The target is the hydrogenase maturation factor HypA from Cyanophyceae.

Target sequence: MAELWLMQNLLETAVNRARQLGAHHIHEIKIQIGAASDVTPESLAQAFEVVKNGTIAQDAHLHSEYLPIVCYCATCNVEFQPIDPLYQCPECHQPYCEIRQGQELELNDLEIS

Starting nanobody, numbered sequentially along the chain: QVQLQESGGGLVQAGGSLRLSCAASRSRGVILSTNWYRQPPGMQRELVATINFNGITNYADSVKGRFTISRDRARNTVYLQMNSLKPEDTGVYYCNAVIYYAREGEELDYWGQGTQVTVSS

Here is the predicted structure of the unmutated complex.
Amino acid sequence: MAELWLMQNLLETAVNRARQLGAHHIHEIKIQIGAASDVTPESLAQAFEVVKNGTIAQDAHLHSEYLPIVCYCATCNVEFQPIDPLYQCPECHQPYCEIRQGQELELNDLEIS
Amino acid sequence: QVQLQESGGGLVQAGGSLRLSCAASRSRGVILSTNWYRQPPGMQRELVATINFNGITNYADSVKGRFTISRDRARNTVYLQMNSLKPEDTGVYYCNAVIYYAREGEELDYWGQGTQVTVSS
Repeated sequence: MAELWLMQNLLETAVNRARQLGAHHIHEIKIQIGAASDVTPESLAQAFEVVKNGTIAQDAHLHSEYLPIVCYCATCNVEFQPIDPLYQCPECHQPYCEIRQGQELELNDLEIS
Repeated sequence: QVQLQESGGGLVQAGGSLRLSCAASRSRGVILSTNWYRQPPGMQRELVATINFNGITNYADSVKGRFTISRDRARNTVYLQMNSLKPEDTGVYYCNAVIYYAREGEELDYWGQGTQVTVSS
């Protein structure tokens, strides 16, 4: 359910940007999905097929790029990509390190005409 | 598990300006909206301003044209610029974030502890 709302908002942004550029059709929408969002490309693709109808994107393809989680350990002053669900520092093993990348859910690019 | 930290409150004379900050810890999930509420003395908490996931903003009628909500994604911080302050703007200002957890299929509200704004005449 919320994926429909999320995809509607991404599409609204895309449509508004396309109209500002004078476009009448969107052919491709490229989005970035951060791994920490827990939103999957499949769930957004399913939502897109519902929300695109009746818009200038109704024949468009959705392309999703997945971005990894990047964490930071302030104690060790290191950035790392966690391999565990606790986001442990690879040096001191302290859990719940700060997330610095991976919450993205944003419009990246459009192909229009 | 999101922690919200408000700052920037204080005492200011009518007509003055303040800028509130709400710094959020990063966590999993999607921030659907970040909101500023205020609680005037002896009154209920009321919504002041909202910034949604896609950057669309909304304001209570009482603050339109005087307050501006904005977001710095790099610092994971939301600001409330308050201009032309009036005594009726006095209250405790709270930051609220609504976060969607796709795995659990639920939305949860998180609240900061509040920051006092006092506008003297």

All structures and binding effects described here are computed, and however plausible, none has been measured.

## Mutant 1: position 100

Changing Y to T at position 100, in CDR3, makes the modelled interface deteriorate sharply. The tyrosine lies against target A2, E3 and L6 and hydrogen-bonds to E3. With threonine, no reliable binding mode emerges, probably because its short side chain cannot span this helical surface. The starting design remains the template, the best design so far.

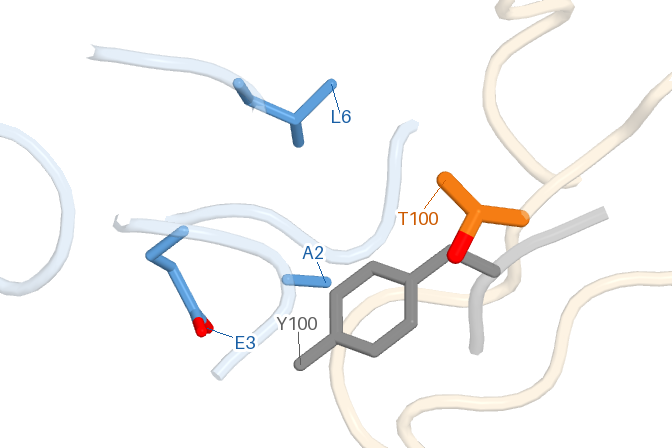
Y to T at position 100 beside target A2, E3 and L6, with the old side chain gray, the new one orange and target residues blue. Throughout, dashed lines are the polar contacts of just the one model drawn; the text counts only contacts that most of the models share.

## Mutant 2: positions 32 and 102

With L to F at position 32 (CDR1) and A to P at position 102 (CDR3), the modelled interface improves. Leucine touches only target W5, whereas phenylalanine also reaches L6. Proline keeps alanine's contact with target D38 but gives up V39. Elsewhere, binder R26 leaves target Q103, and binder Y100 loses its hydrogen bond to E3.

Wider hydrophobic coverage or a stiffer CDR3 could outweigh these losses, but the substitutions cannot be judged separately. Both enter the template.

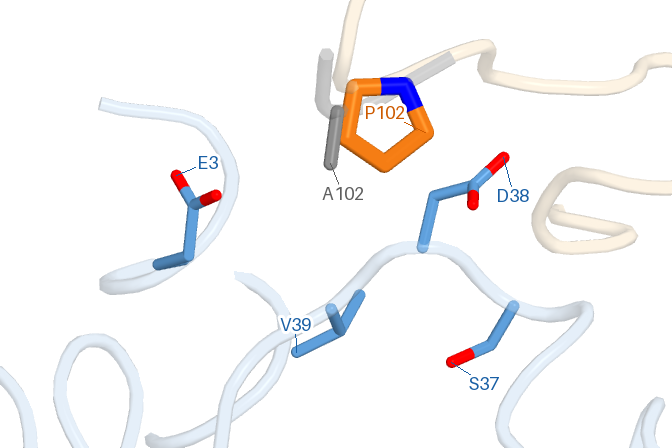
A to P at position 102, near target E3, S37, D38 and V39.

## Mutant 3: position 53

The modelled interface deteriorates severely on changing F to L at position 53, in CDR2. The ring nestles among target W5, L6, N9, L10 and L105, a mostly nonpolar patch. Leucine leaves the binder's placement uncertain, suggesting that hydrophobicity without the ring's size and shape is insufficient.

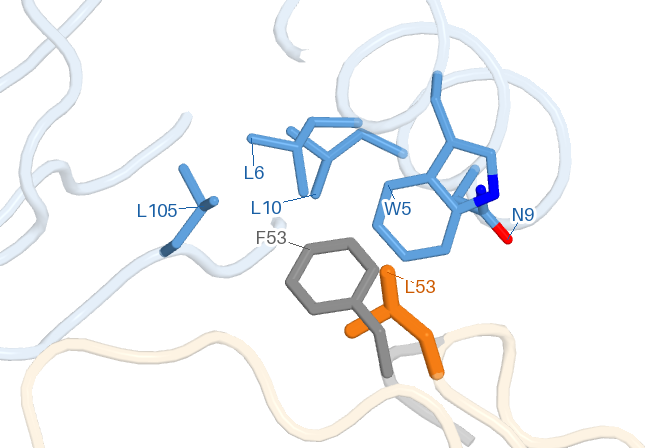
F to L at position 53, among target W5, L6, N9, L10 and L105.

## Mutant 4: position 29

G to P at position 29, in CDR1, brings a steep deterioration, with no dependable model of the complex. The glycine forms a backbone-to-backbone hydrogen bond with target A36. Proline lacks an amide hydrogen and restricts the backbone, either of which could disrupt this close approach.

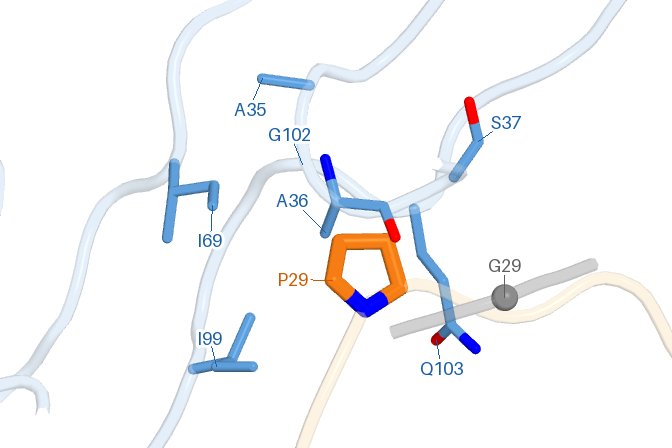
G to P at position 29, laid onto the template's pose near target A35, A36 and S37.

## Mutant 5: positions 26 and 28

When R changes to V at both positions 26 and 28, in CDR1, the modelled interface deteriorates greatly and no clear arrangement remains. In the template, binder R26 rests on target I99 and R100. Binder R28 touches target A36, forms a salt bridge with D38, and hydrogen-bonds to Y87 and the A35 backbone. Valine cannot supply those polar interactions, though either substitution may contribute.

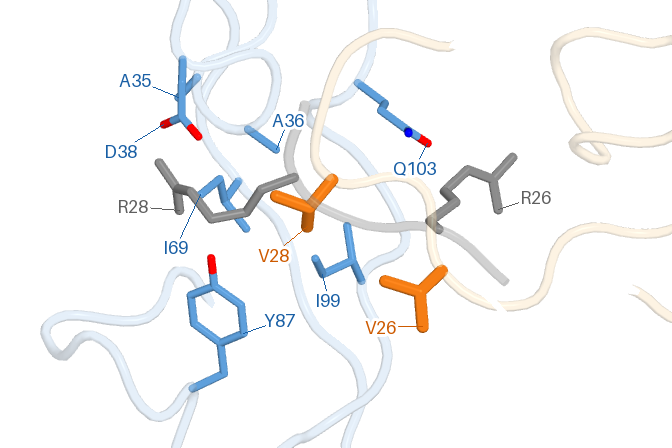
R to V at positions 26 and 28, laid onto the template's pose near target A35, D38, Y87 and I99.

## Mutant 6: positions 28, 29 and 103

This mutant combines R to K at position 28, G to A at position 29 and R to F at position 103, and the modelled interface deteriorates drastically. Both binder arginines pair with target D38 in the template, and phenylalanine cannot replace that charge. Alanine may also crowd target A36. Without a trustworthy structure, the three effects are hard to separate.

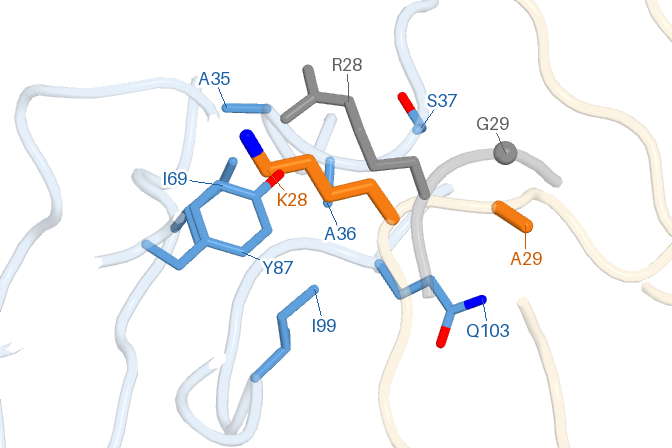
R to K at position 28 and G to A at position 29, laid onto the template's pose near target A35, A36 and Y87.

## Mutant 7: position 29

A large deterioration follows G to K at position 29, and the binder finds no settled position. Unlike proline, lysine retains its amide hydrogen. The shared outcome therefore suggests that bonding to target A36 depends on glycine's small size or backbone freedom.

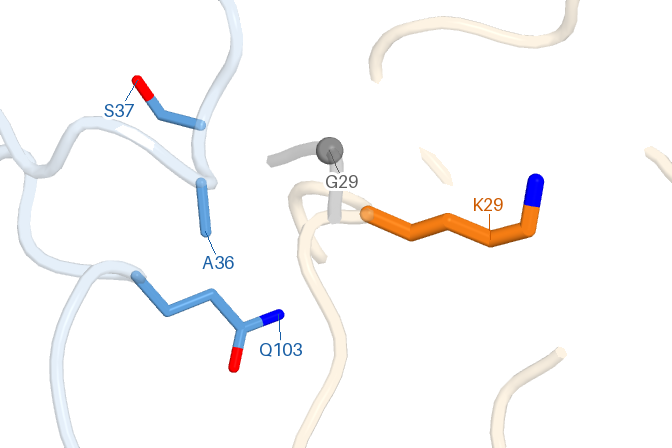
G to K at position 29, laid onto the template's pose beside target A36, S37 and Q103.

## Mutant 8: positions 58 and 102

Pairing N to D at position 58 (CDR2) with P to S at position 102 makes the modelled interface deteriorate heavily, leaving the docking unresolved. Binder N58 has no consistent target contact, while P102 leans on target D38. Serine might loosen CDR3, or the added negative charge might disfavor this acidic target; the contacts do not settle it.

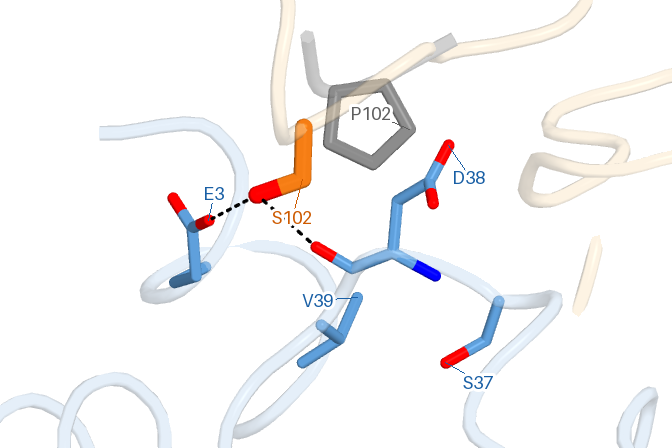
P to S at position 102, near target E3, S37, D38 and V39.

## Mutant 9: positions 27 and 32

With S to Y at position 27 (CDR1) and F to E at position 32, the modelled interface deteriorates markedly and no convincing complex forms. Binder S27 bonds to target Q103 through its backbone, which tyrosine could in principle preserve. Placing a charge where F32 covers target W5 and L6 seems the likelier problem, although it is not tested alone.

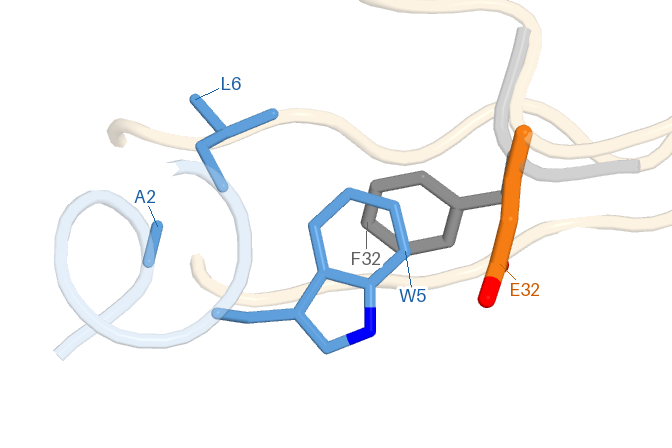
F to E at position 32, beside target A2, W5 and L6.

## Mutant 10: positions 28 and 100

R to Q at position 28 and Y to V at position 100 together cause a severe deterioration, with the binder's orientation left in doubt. Glutamine cannot reproduce arginine's salt bridge to target D38. Valine removes the ring that, in this template, rests on target A2. Either loss could matter.

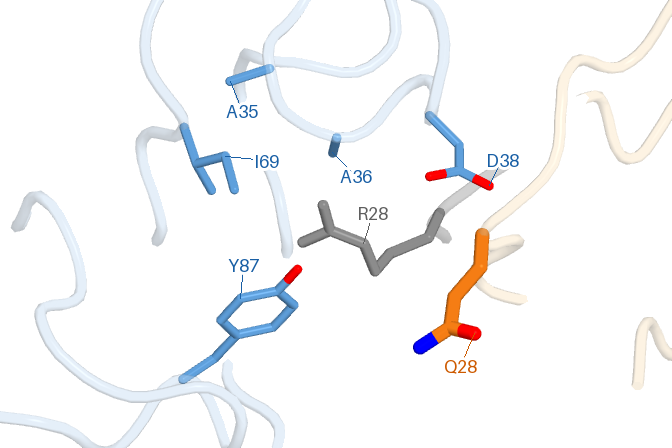
R to Q at position 28, near target A35, A36, D38 and Y87.

## Mutant 11: position 28

On its own, R to K at position 28 makes the modelled interface deteriorate sharply, and no credible binding mode is found. Lysine retains the charge, so charge alone appears insufficient. Arginine's broad guanidinium group can engage target D38, Y87 and the A35 backbone together, which a single amine probably cannot. This substitution could by itself account for mutant 6.

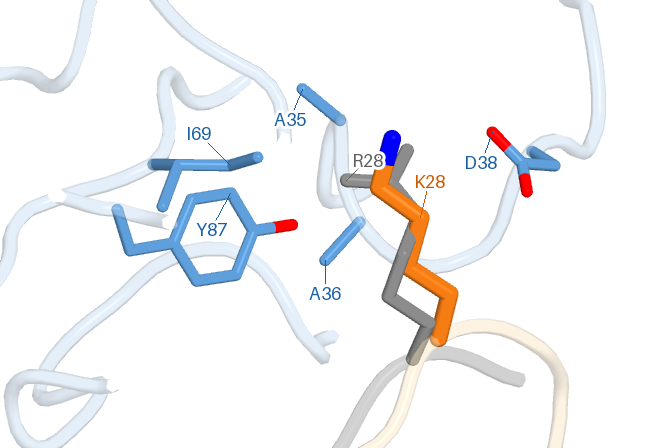
R to K at position 28, near target A35, A36, D38 and Y87.

## Mutant 12: positions 26 and 53

The modelled interface deteriorates greatly with R to G at position 26 and F to V at position 53, and the complex becomes ill-defined. Glycine removes the side chain lying on target I99 and R100. Valine is smaller even than leucine, so underfilling the patch around target W5 and L105 may be explanation enough.

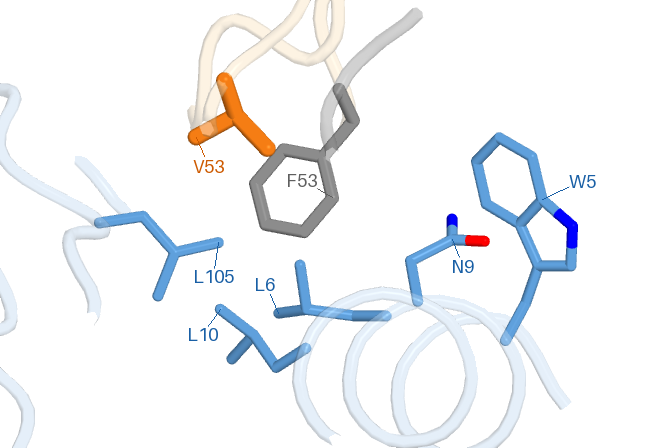
F to V at position 53, among target W5, L6, N9, L10 and L105.

## Mutant 13: position 26

Changing R to Y at position 26 improves the modelled interface. Where arginine rests on target I99 and R100, tyrosine lies against target Q103 and bonds to it through its backbone. New hydrogen bonds also join binder N76 to target Q103 and binder N54 to target E12. The S27 backbone switches from Q103 to target Y87, while binder R28 releases A35 and A36.

The gain seems to come from a resettling of CDR1, perhaps helped by removing a positive charge beside target R100. This mutant becomes the template.

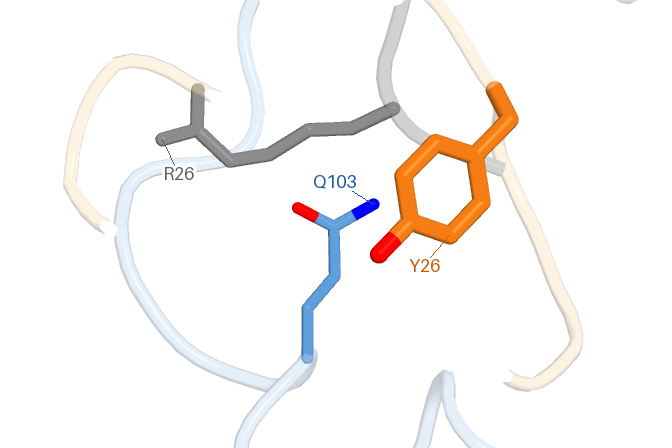
R to Y at position 26 beside target Q103, with the old binder laid onto the new pose.

## Mutant 14: positions 27, 32 and 53

Combining S to E at position 27, F to I at position 32 and F to L at position 53 produces a drastic deterioration and no reliable structure. In the template, S27 bonds to target Y87, F32 covers target A2, W5 and L6, and F53 fills the adjoining patch. Both rings disappear here, and leucine at 53 is already damaging alone, so little can be concluded about the other substitutions.

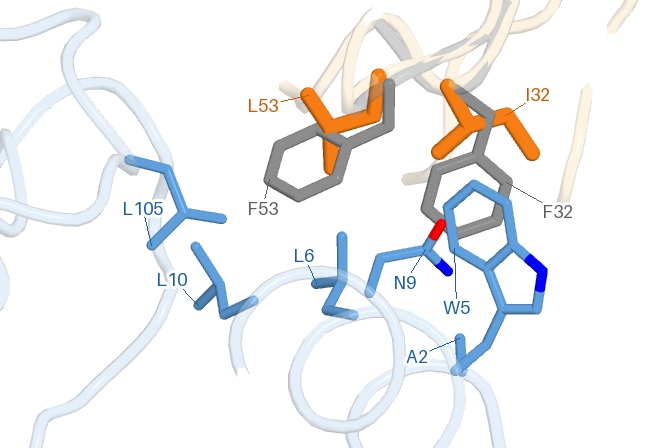
F to I at position 32 and F to L at position 53, laid onto the template's pose near target W5, L6, L10 and L105.

## Mutant 15: position 53

With F to Y at position 53, the modelled interface deteriorates, though less than with leucine. Tyrosine retains target W5, L6, L10 and L105 and adds a hydrogen bond to the L105 backbone, but no longer touches N9. The ring apparently preserves the binding mode, while accommodating the hydroxyl may cost more than its bond returns. The template keeps phenylalanine.

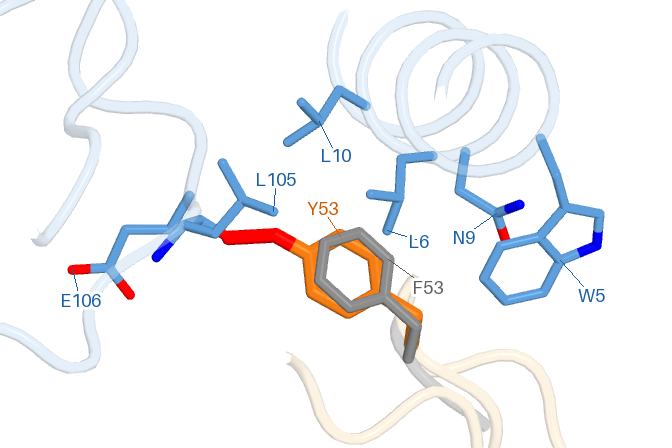
F to Y at position 53, among target W5, L6, N9, L10, L105 and E106.

## Mutant 16: positions 32 and 52

F to P at position 32 with N to D at position 52 (CDR2) makes the modelled interface deteriorate steeply, leaving no definite placement. Proline removes the ring covering target A2, W5 and L6 and may distort the backbone. Binder N52 only grazes target N9, but aspartate would bring a charge near the hydrophobic patch. Either could be responsible.

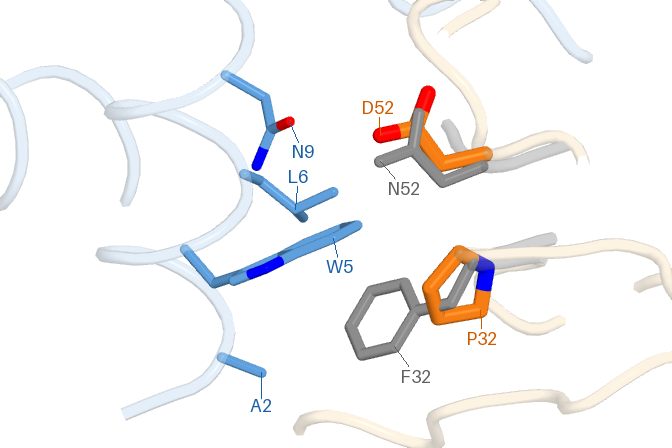
F to P at position 32 and N to D at position 52, laid onto the template's pose near target A2, W5, L6 and N9.

## Mutant 17: positions 27, 52 and 107

The substitutions are S to M at position 27, N to L at position 52 and E to I at position 107 (CDR3), and the modelled interface improves. Methionine keeps serine's backbone bond to target Y87 and adds side-chain contact with L86, Y87 and Y96. Leucine settles against target W5, whereas asparagine merely brushes N9. Position 107 makes no lasting contact before or after. Binder N54 trades hydrogen bonds to target N9 and E12 for one to T13.

Added nonpolar contact is a plausible cause, though no substitution is isolated. All three are kept.

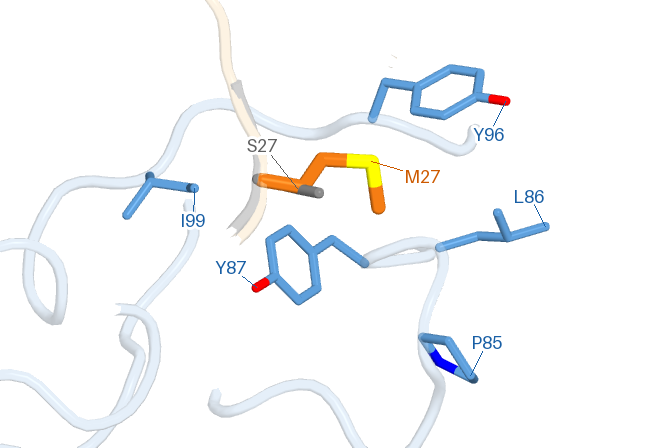
S to M at position 27, near target P85, L86, Y87, Y96 and I99.

## What the predictions favor

Mutant 17 is the best design overall, with a confidently modelled interface greatly improved over the start. It carries Y26, M27, F32, L52, P102 and I107.

Final sequence: QVQLQESGGGLVQAGGSLRLSCAASYMRGVIFSTNWYRQPPGMQRELVATILFNGITNYADSVKGRFTISRDRARNTVYLQMNSLKPEDTGVYYCNAVIYYPREGEILDYWGQGTQVTVSS

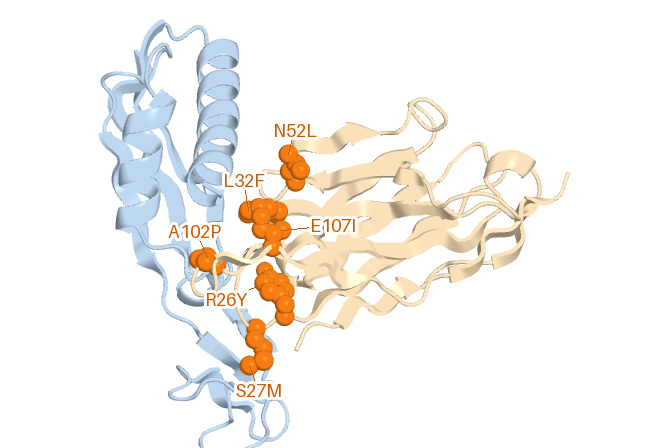
The final complex, with the target pale blue, the binder pale orange and side chains that differ from the start as orange spheres.

The predictions favor hydrophobic coverage of the target's first helix: binder F53 among W5, L6, N9, L10 and L105, with Y100 over A2, E3 and L6. Binder F32 and L52 extend that coverage, although both arrive alongside other substitutions.

Around target A36 and D38, the models prefer glycine at binder position 29 and arginine at 28, with binder R103 supplying another salt bridge and P102 resting alongside. Tyrosine at 26 suits target Q103, and methionine at 27 appears to suit the L86, Y87 and Y96 surface.

The substitutions to avoid, on these predictions, are a smaller or hydroxyl-bearing side chain at 53, threonine at 100, lysine at 28, and proline or lysine at 29. Charge or proline at 32 also looks unfavorable, though that evidence comes only from combined substitutions.